Interviewer: The target is the large ribosomal subunit protein uL29 from Pseudomonadota, and the binder is a minibinder of 88 residues.

Target sequence: MKAKELRTKSPETLQEQLEGLLREQFNLRMQRGVGQLTRPSLMRAVRREIARIKTVMTELQAGAKS

Starting binder sequence: SFLEKYKRMLEASKKVAEEIGAIIVYYDYEEDDGEPLAIFYLEAEDGSLDVFLYLSENGVEVEIEAKSLEDLEKGIEIAKKVIEEANQ

This is the structural model for those sequences.
């Protein structure tokens, strides 16, 4: 999901999406730790989405505090 | 310190993205098994190129996704510029 689309969502929706991605990231890290992560691209995709959402949320919160 | 490297990398990523134009910067500070990690992601708006800079205590890992060899070469140049700028 592109940053432009993310900026149109409510803070509650963004937080729900972030929480889901963090749970998926945790599962992938557990798989990696036991040698079961056969597709490293899944970890990369999740990290990409987490960074997008966190960046958008941080910038929206900074604007709201001004 | 890691926080100082993070700040330098973030500033460098934003500066390089502004110089090139049409680049979106994403960033995150996280931990992986108790080790600090940071990601700096420069995304071309047209979807042609994604540059991942992954900062850890061991250094910087670079991952580049591109649609063509020409775009890959641009991504390498972008990664080099960010790292060079951050080391200034």
């Amino acid at each position: 999901m592109k940053a432009k689309e993310l900026r149109t969502k409510s803070p509650e929706t963004l937080q729900e999406q972030l929480e889901g991605l963090l749970r998926e990231q945790f599962n992938l890290r557990m798989q990696r730790g036991v040698g079961q992560l056969t597709r490293p691209s899944l970890m990369r995709a999740v990290r990409r989405e987490i960074a997008r959402i966190k960046t958008v949320m941080t910038e929206l919160q900074a604007g709201a505090k001004s | 310190s890691f926080l100082e490297k993070y700040k330098r990398m973030l500033e460098a990523s934003k500066k390089v993205a502004e110089e090139i134009g049409a680049i979106i910067v994403y960033y995150d500070y996280e931990e992986d098994d108790g080790e600090p990690l940071a990601i700096f992601y420069l995304e071309a708006e047209d979807g042609s190129l994604d540059v991942f800079l992954y900062l850890s205590e061991n250094g910087v890992e670079v991952e580049i996704e591109a649609k063509s060899l020409e775009d890959l070469e641009k991504g390498i140049e972008i990664a080099k510029k960010v790292i060079e700028e951050a080391n200034q």

Designer: Whether a mutation helps, hurts or does nothing is judged here by computation, and the structures are modelled too; none of it is measured.

Interviewer: Begin with Y41H, on the binder's second strand. What does it do?

Designer: It is predicted to improve binding, so H41 is carried forward. The contacts hardly say why. Y41 only grazes the target's R48 and R52, and H41 only grazes R52. The histidine is smaller and more polar, which may suit a surface rich in arginine, but that is a guess.

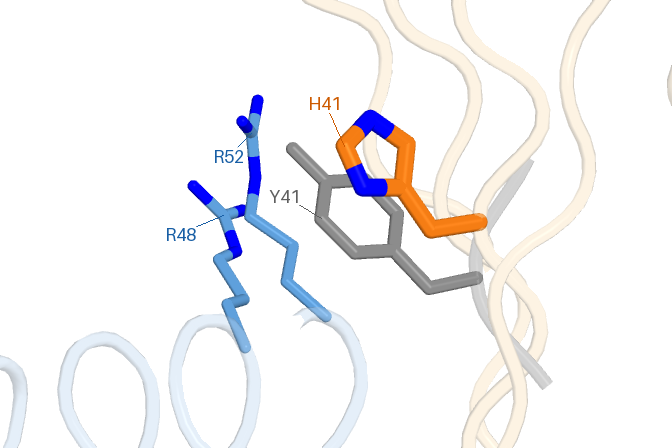
Y41H on the binder, old side chain gray and new one orange, with the target's R48 and R52 in blue. Only one of the repeated predictions is pictured each time, with dashes for its possible hydrogen bonds; the text counts only contacts that most of the models share.

Interviewer: Now Y26L on strand 1 together with L37H on strand 2.

Designer: This variant ranks higher than the best design so far, and both mutations stay. L26 keeps the contacts Y26 had with the target's A3, R52 and T55, while H37 rests more firmly against R47 than L37 did. Nearby, the binder's I24 now reaches A3 and R7, and the E43 side chain hydrogen-bonds to the backbone of A3; a backbone hydrogen bond from E31 to R29 disappears. Leucine probably suits the greasy part of this patch, but the pair can't be split into separate credits.

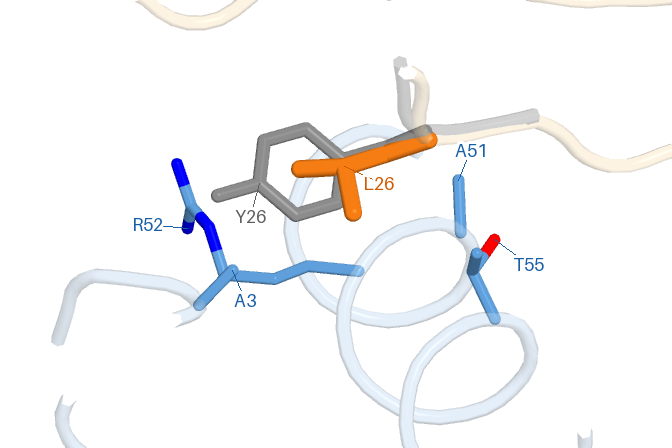
Y26L on the binder, beside the target's A3, A51, R52 and T55.

Interviewer: Next come three on the binder at once: I24S and E30Q on strand 1, and F52V on strand 3.

Designer: The trio is expected to enhance affinity, and all three are kept. S24 swaps greasy contact with the target's A3 and R7 for a hydrogen bond to R7. Q30 gives up E30's salt bridges with R29 and R47 but hydrogen-bonds to Q25 and R29. V52 still covers R48, with less bulk. E43 gains a salt bridge with K2, while E65 loses one with R48. Perhaps polar contacts can stand in for some charge here, though no single mutation earns the credit.

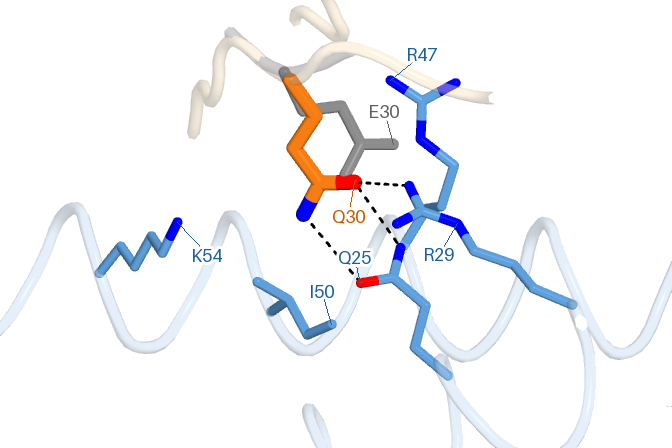
E30Q on the binder, with the target's Q25, R29, R47, I50 and K54.

Interviewer: What if Q30E restores that charge, alongside E43D on strand 2?

Designer: It is predicted to bind far more weakly, so Q30 and E43 remain. The model finds no reliable placement for this variant, so there are no new contacts to read. Before the change, E43 touches the target's K2, forms salt bridges with K2 and R52, and hydrogen-bonds to the backbone of A3. Aspartate has the same charge on a shorter side chain, so it may not reach all three. That is an inference, and Q30E could share the blame.

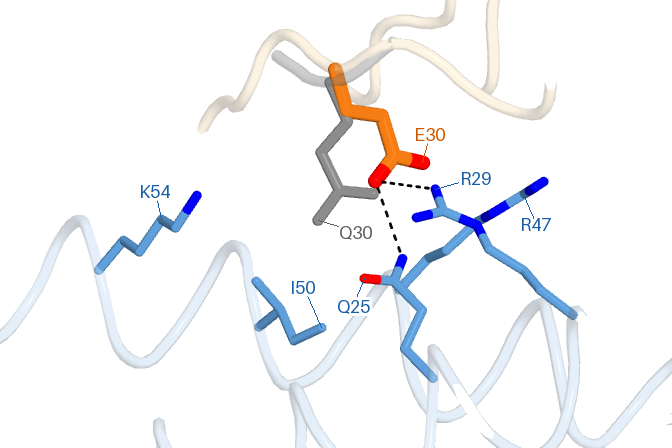
Q30E on the binder, with the target's Q25, R29, R47, I50 and K54.

Interviewer: Take I39V alone, on strand 2.

Designer: Predicted binding is essentially unchanged, and I39 stays in the best design so far. I39 lies against the target's R47 and R48; V39, one carbon smaller, makes only light contact with R47 and A51. E63 also loses its packing against R44, while D33 gains a salt bridge with R32. Those shifts may roughly cancel.

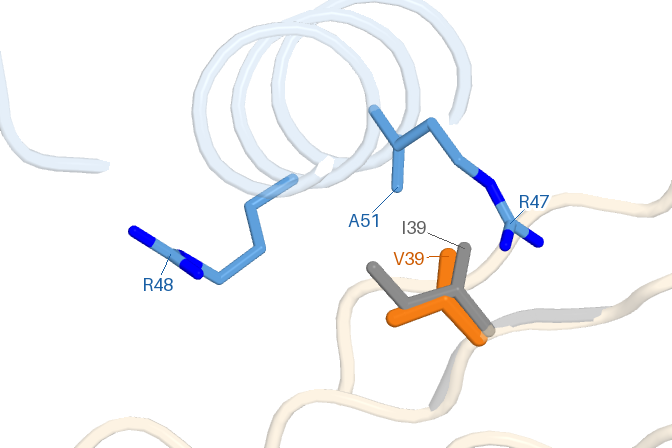
I39V on the binder, with the target's R47, R48 and A51.

Interviewer: How about three larger changes of character on the binder: S24L and D32F on strand 1, with E43L on strand 2?

Designer: This is a much poorer predicted binder, and none of the three is kept. No trustworthy pose emerges. What is at stake is clear from the parent: S24's hydrogen bond to the target's R7, D32's salt bridges with R29 and R32, and E43's links to K2, A3 and R52. Greasy side chains cannot pair with those positive charges, which probably explains much of the loss, though not which mutation costs most.

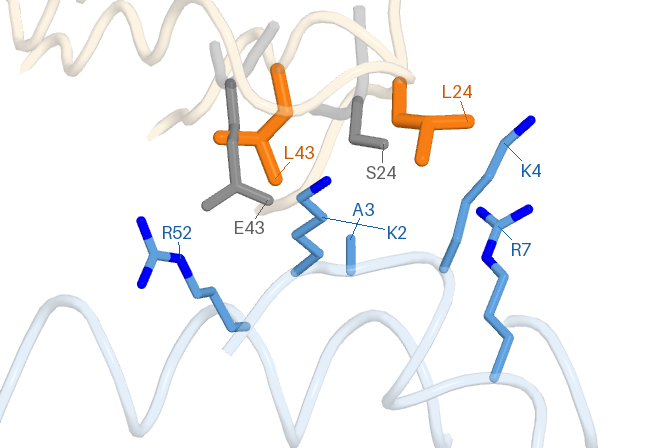
S24L and E43L on the binder, near the target's K2, A3, K4, R7 and R52.

Interviewer: And A38K and E43P on strand 2, with E45D in the loop after it?

Designer: It ranks far lower, so the best design so far stands. Again the predicted complex is not dependable. E45 has no lasting contact with the target to lose, and A38 only skims R47. E43 has much more to lose, and proline carries no charge to offer K2 or R52. That makes E43P a natural suspect, but K38 would also bring positive charge towards R47.

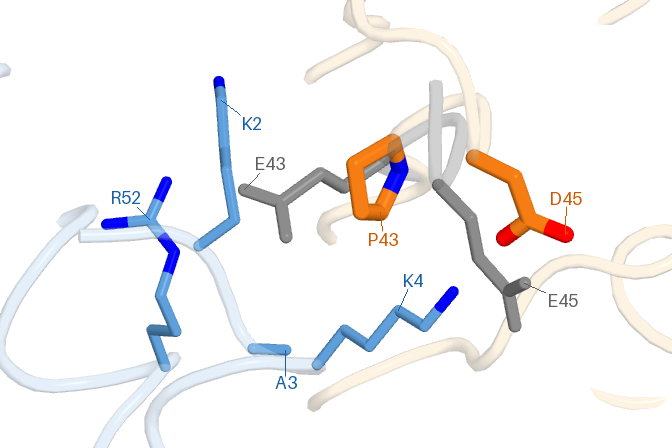
E43P and E45D on the binder, laid onto the earlier design's pose, with the target's K2, A3, K4 and R52.

Interviewer: Then L26Y and Q30T on strand 1, with E61L on strand 4.

Designer: The combination is expected to reduce affinity by a large margin and is dropped. Y26 still meets the target's A3, R52 and T55, and adds A51. T30, however, merely brushes R29, where Q30 hydrogen-bonds to both Q25 and R29. L61 leans on R44 but loses E61's salt bridge. S24's hydrogen bond to R7 goes as well. Lost polar and charged pairing is the likelier cause, since Y26 itself keeps its contacts.

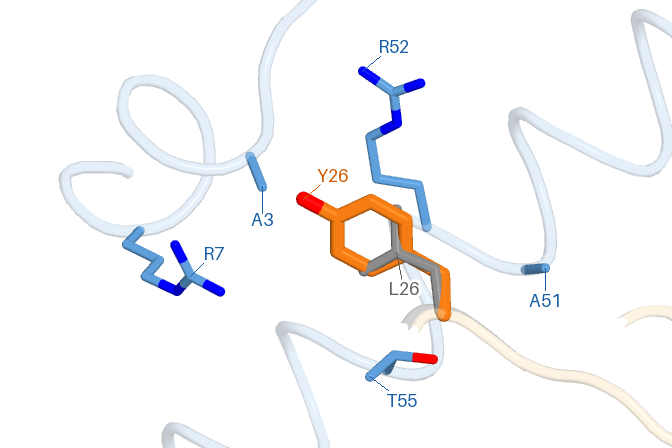
L26Y on the binder, with the target's A3, R7, A51, R52 and T55.

Interviewer: Y27F and Q30E on strand 1, with E63D on strand 4?

Designer: It comes out about level with the best design so far, which is left as it is. F27 keeps both the backbone hydrogen bond to the target's T55 and the packing against it, so the tyrosine's hydroxyl seems dispensable. E30 regains salt bridges with R29 and R47 and holds on to Q25, without a visible net benefit. D63 keeps the salt bridge with R44 but loses the one with R48.

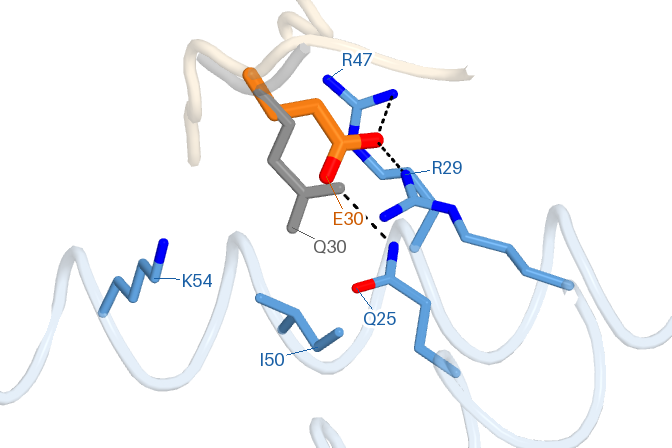
Q30E on the binder, with the target's Q25, R29, R47, I50 and K54.

Interviewer: H37D on strand 2 with E63W on strand 4?

Designer: This variant is predicted to bind much more weakly, and neither mutation is carried forward. D37 does form a salt bridge with the target's R47, which H37 only brushes. W63 still packs against R44, but E63's salt bridges with R44 and R48 are gone, as are E61's with R44 and Y54's hydrogen bond to R48. Losing acidic charge at 63 may outweigh the gain at 37, though the two are not tested apart.

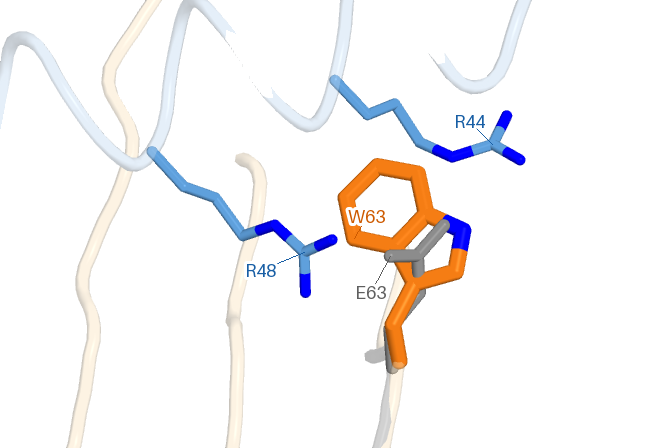
E63W on the binder, with the target's R44 and R48.

Interviewer: K7E, on the binder's first helix?

Designer: No real difference is predicted, and K7 stays. Neither side chain has a lasting contact with the target, so even a reversed charge appears to matter little there.

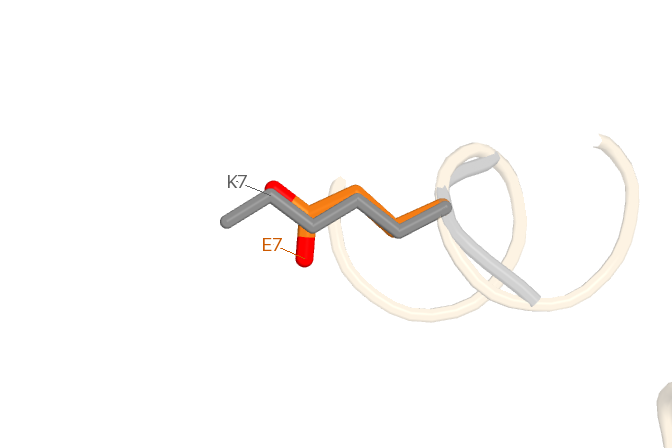
K7E on the binder's first helix, with no target residue close enough to be drawn.

Interviewer: L26A on strand 1, plus E61K on strand 4?

Designer: It is a far poorer predicted binder, and both are rejected. A26 touches the target's A51 and R52 but no longer A3 or T55. K61 makes no lasting contact, where E61 has a salt bridge with R44; like charges repel, so lysine is a poor match for that arginine. Both mutations look costly on paper, and their shares can't be separated.

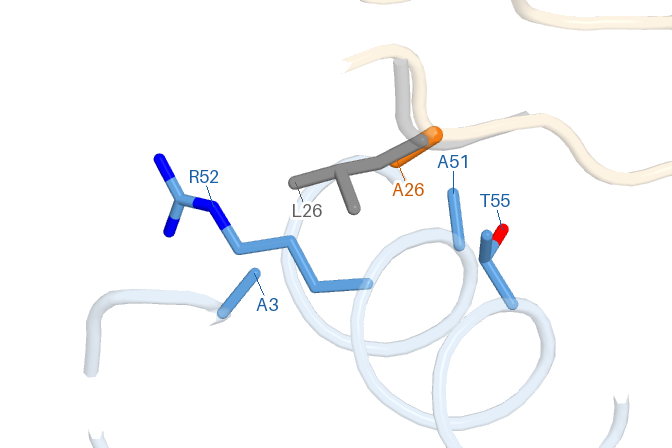
L26A on the binder, with the target's A3, A51, R52 and T55.

Interviewer: And L26G by itself?

Designer: Predicted binding drops sharply, and here the single mutation carries the whole effect. L26 stays. The model no longer places the binder with confidence. Glycine has no side chain to fill the space against the target's A3, R52 and T55, and it may also loosen the strand.

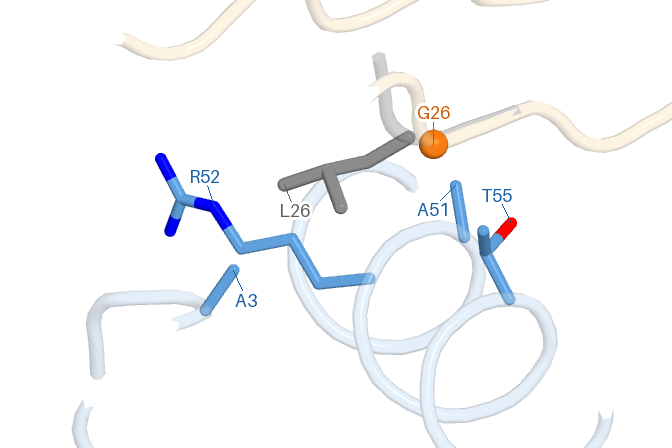
L26G on the binder, with the target's A3, A51, R52 and T55.

Interviewer: Q30E and D32S on strand 1, with E63G on strand 4?

Designer: It ranks lower, a plain loss, so the parent is retained. E30 again pairs with the target's R29 and R47. S32 keeps only a hydrogen bond to R32, where D32 has salt bridges with both R29 and R32, and G63 touches nothing. Removing two acids that face arginines probably costs more than E30 returns.

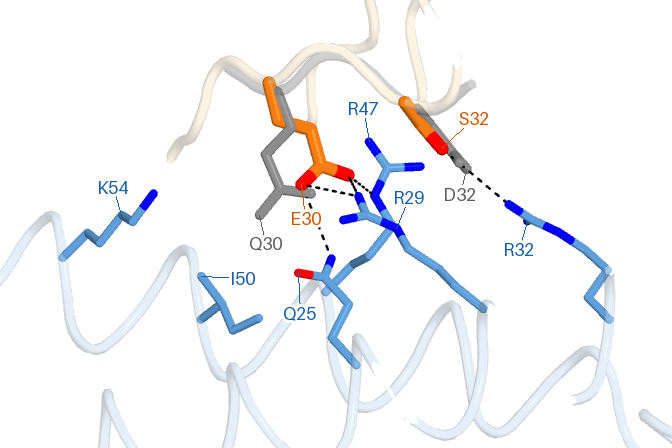
Q30E and D32S on the binder, with the target's Q25, R29, R32, R47, I50 and K54.

Interviewer: H37S and I39V on strand 2, with E61D on strand 4?

Designer: This one is predicted to bind more tightly, and all three mutations are carried forward. S37 hydrogen-bonds to the target's R47, which H37 only grazes. D61 keeps the salt bridge with R44, and V39 makes the same light contacts as before. Since I39V alone changes little, the gain more likely comes from H37S, E61D or the combination.

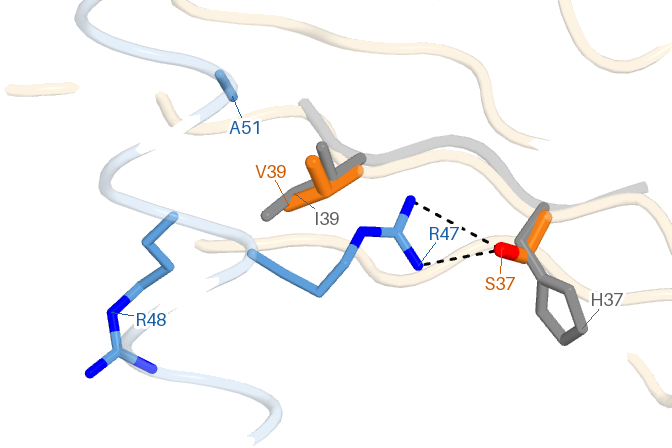
H37S and I39V on the binder, with the target's R47, R48 and A51.

Interviewer: E43L on strand 2 with E63S on strand 4?

Designer: Affinity is expected to fall steeply, and both glutamates stay. No credible pose results. The variant gives up two acids at once: E43, paired with the target's K2 and R52, and E63, paired with R44 and R48. Neither leucine nor serine can replace a negative charge, which is the likeliest reason.

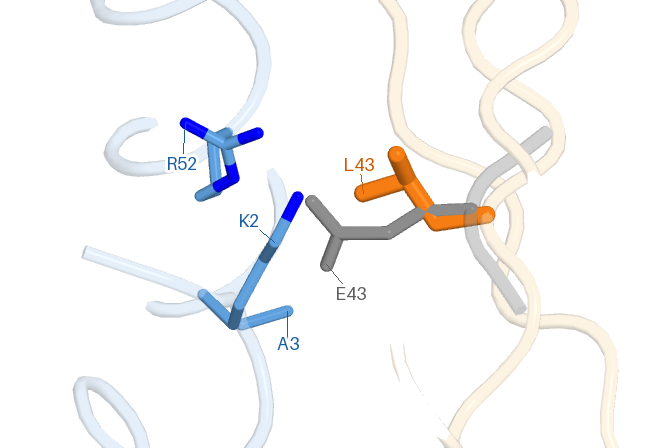
E43L on the binder, laid onto the earlier design's pose, with the target's K2, A3 and R52.

Interviewer: Y27I, alone, on strand 1?

Designer: It is predicted to impair binding, and Y27 is kept. The backbone hydrogen bond to the target's T55 survives, as it doesn't depend on the side chain, but the packing against T55 is lost. A new salt bridge from D28 to R47 doesn't make up for it. With Y27F tolerated in its variant, a flat aromatic ring seems to be what counts.

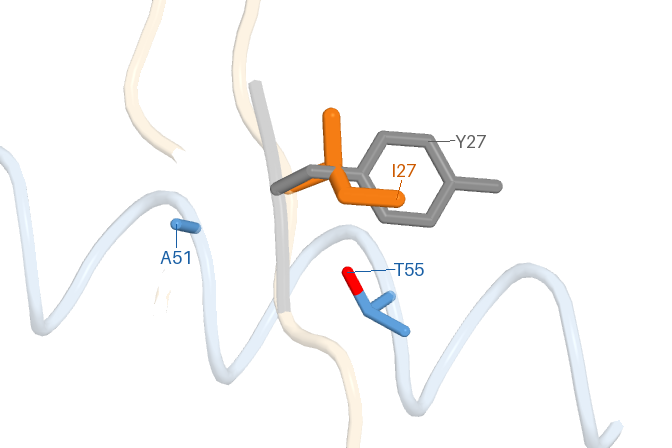
Y27I on the binder, with the target's A51 and T55.

Interviewer: So which design ends up on top?

Designer: The one that adds H37S, I39V and E61D. It is predicted to bind far better than the starting design, from which it differs by I24S, Y26L, E30Q, L37S, I39V, Y41H, F52V and E61D.

Final binder sequence: SFLEKYKRMLEASKKVAEEIGAISVLYDYQEDDGEPSAVFHLEAEDGSLDVVLYLSENGVDVEIEAKSLEDLEKGIEIAKKVIEEANQ

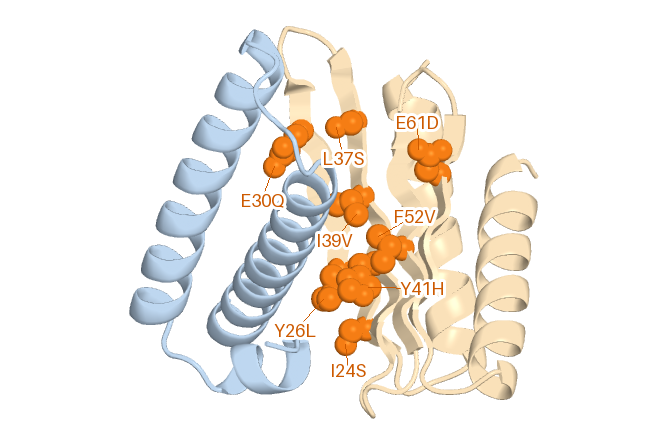
The whole final complex, target pale blue and binder pale orange, with the side chains that differ from the start as orange spheres.

Interviewer: What does this target want from a binder?

Designer: It shows a face crowded with arginine and lysine, and the predictions favor acids placed to meet them. E43 is the clearest case: aspartate, leucine and proline all appear there in variants that fall far behind, though always with other mutations. D32, facing R29 and R32, and E63, facing R44 and R48, also look worth keeping acidic. Aspartate seems acceptable at 63, and at 61 it is part of an improvement.

Between those charges, the predictions favor leucine at 26, against A3, R52 and T55. Glycine there is damaging on its own, and alanine and tyrosine appear only in losing combinations. Position 27 favors an aromatic ring against T55.

More charge isn't always better. Glutamine at 30 does at least as well as glutamate in these comparisons, and serine at 37 belongs to an improved variant while aspartate, despite its salt bridge, belongs to a failed one. Serine at 24 hydrogen-bonds to R7, and valine is enough at 39 and probably at 52.

What to avoid is greasy or positively charged side chains where an acid meets an arginine or lysine, and lost bulk at 26. Changes far from the interface, such as K7E, promise little.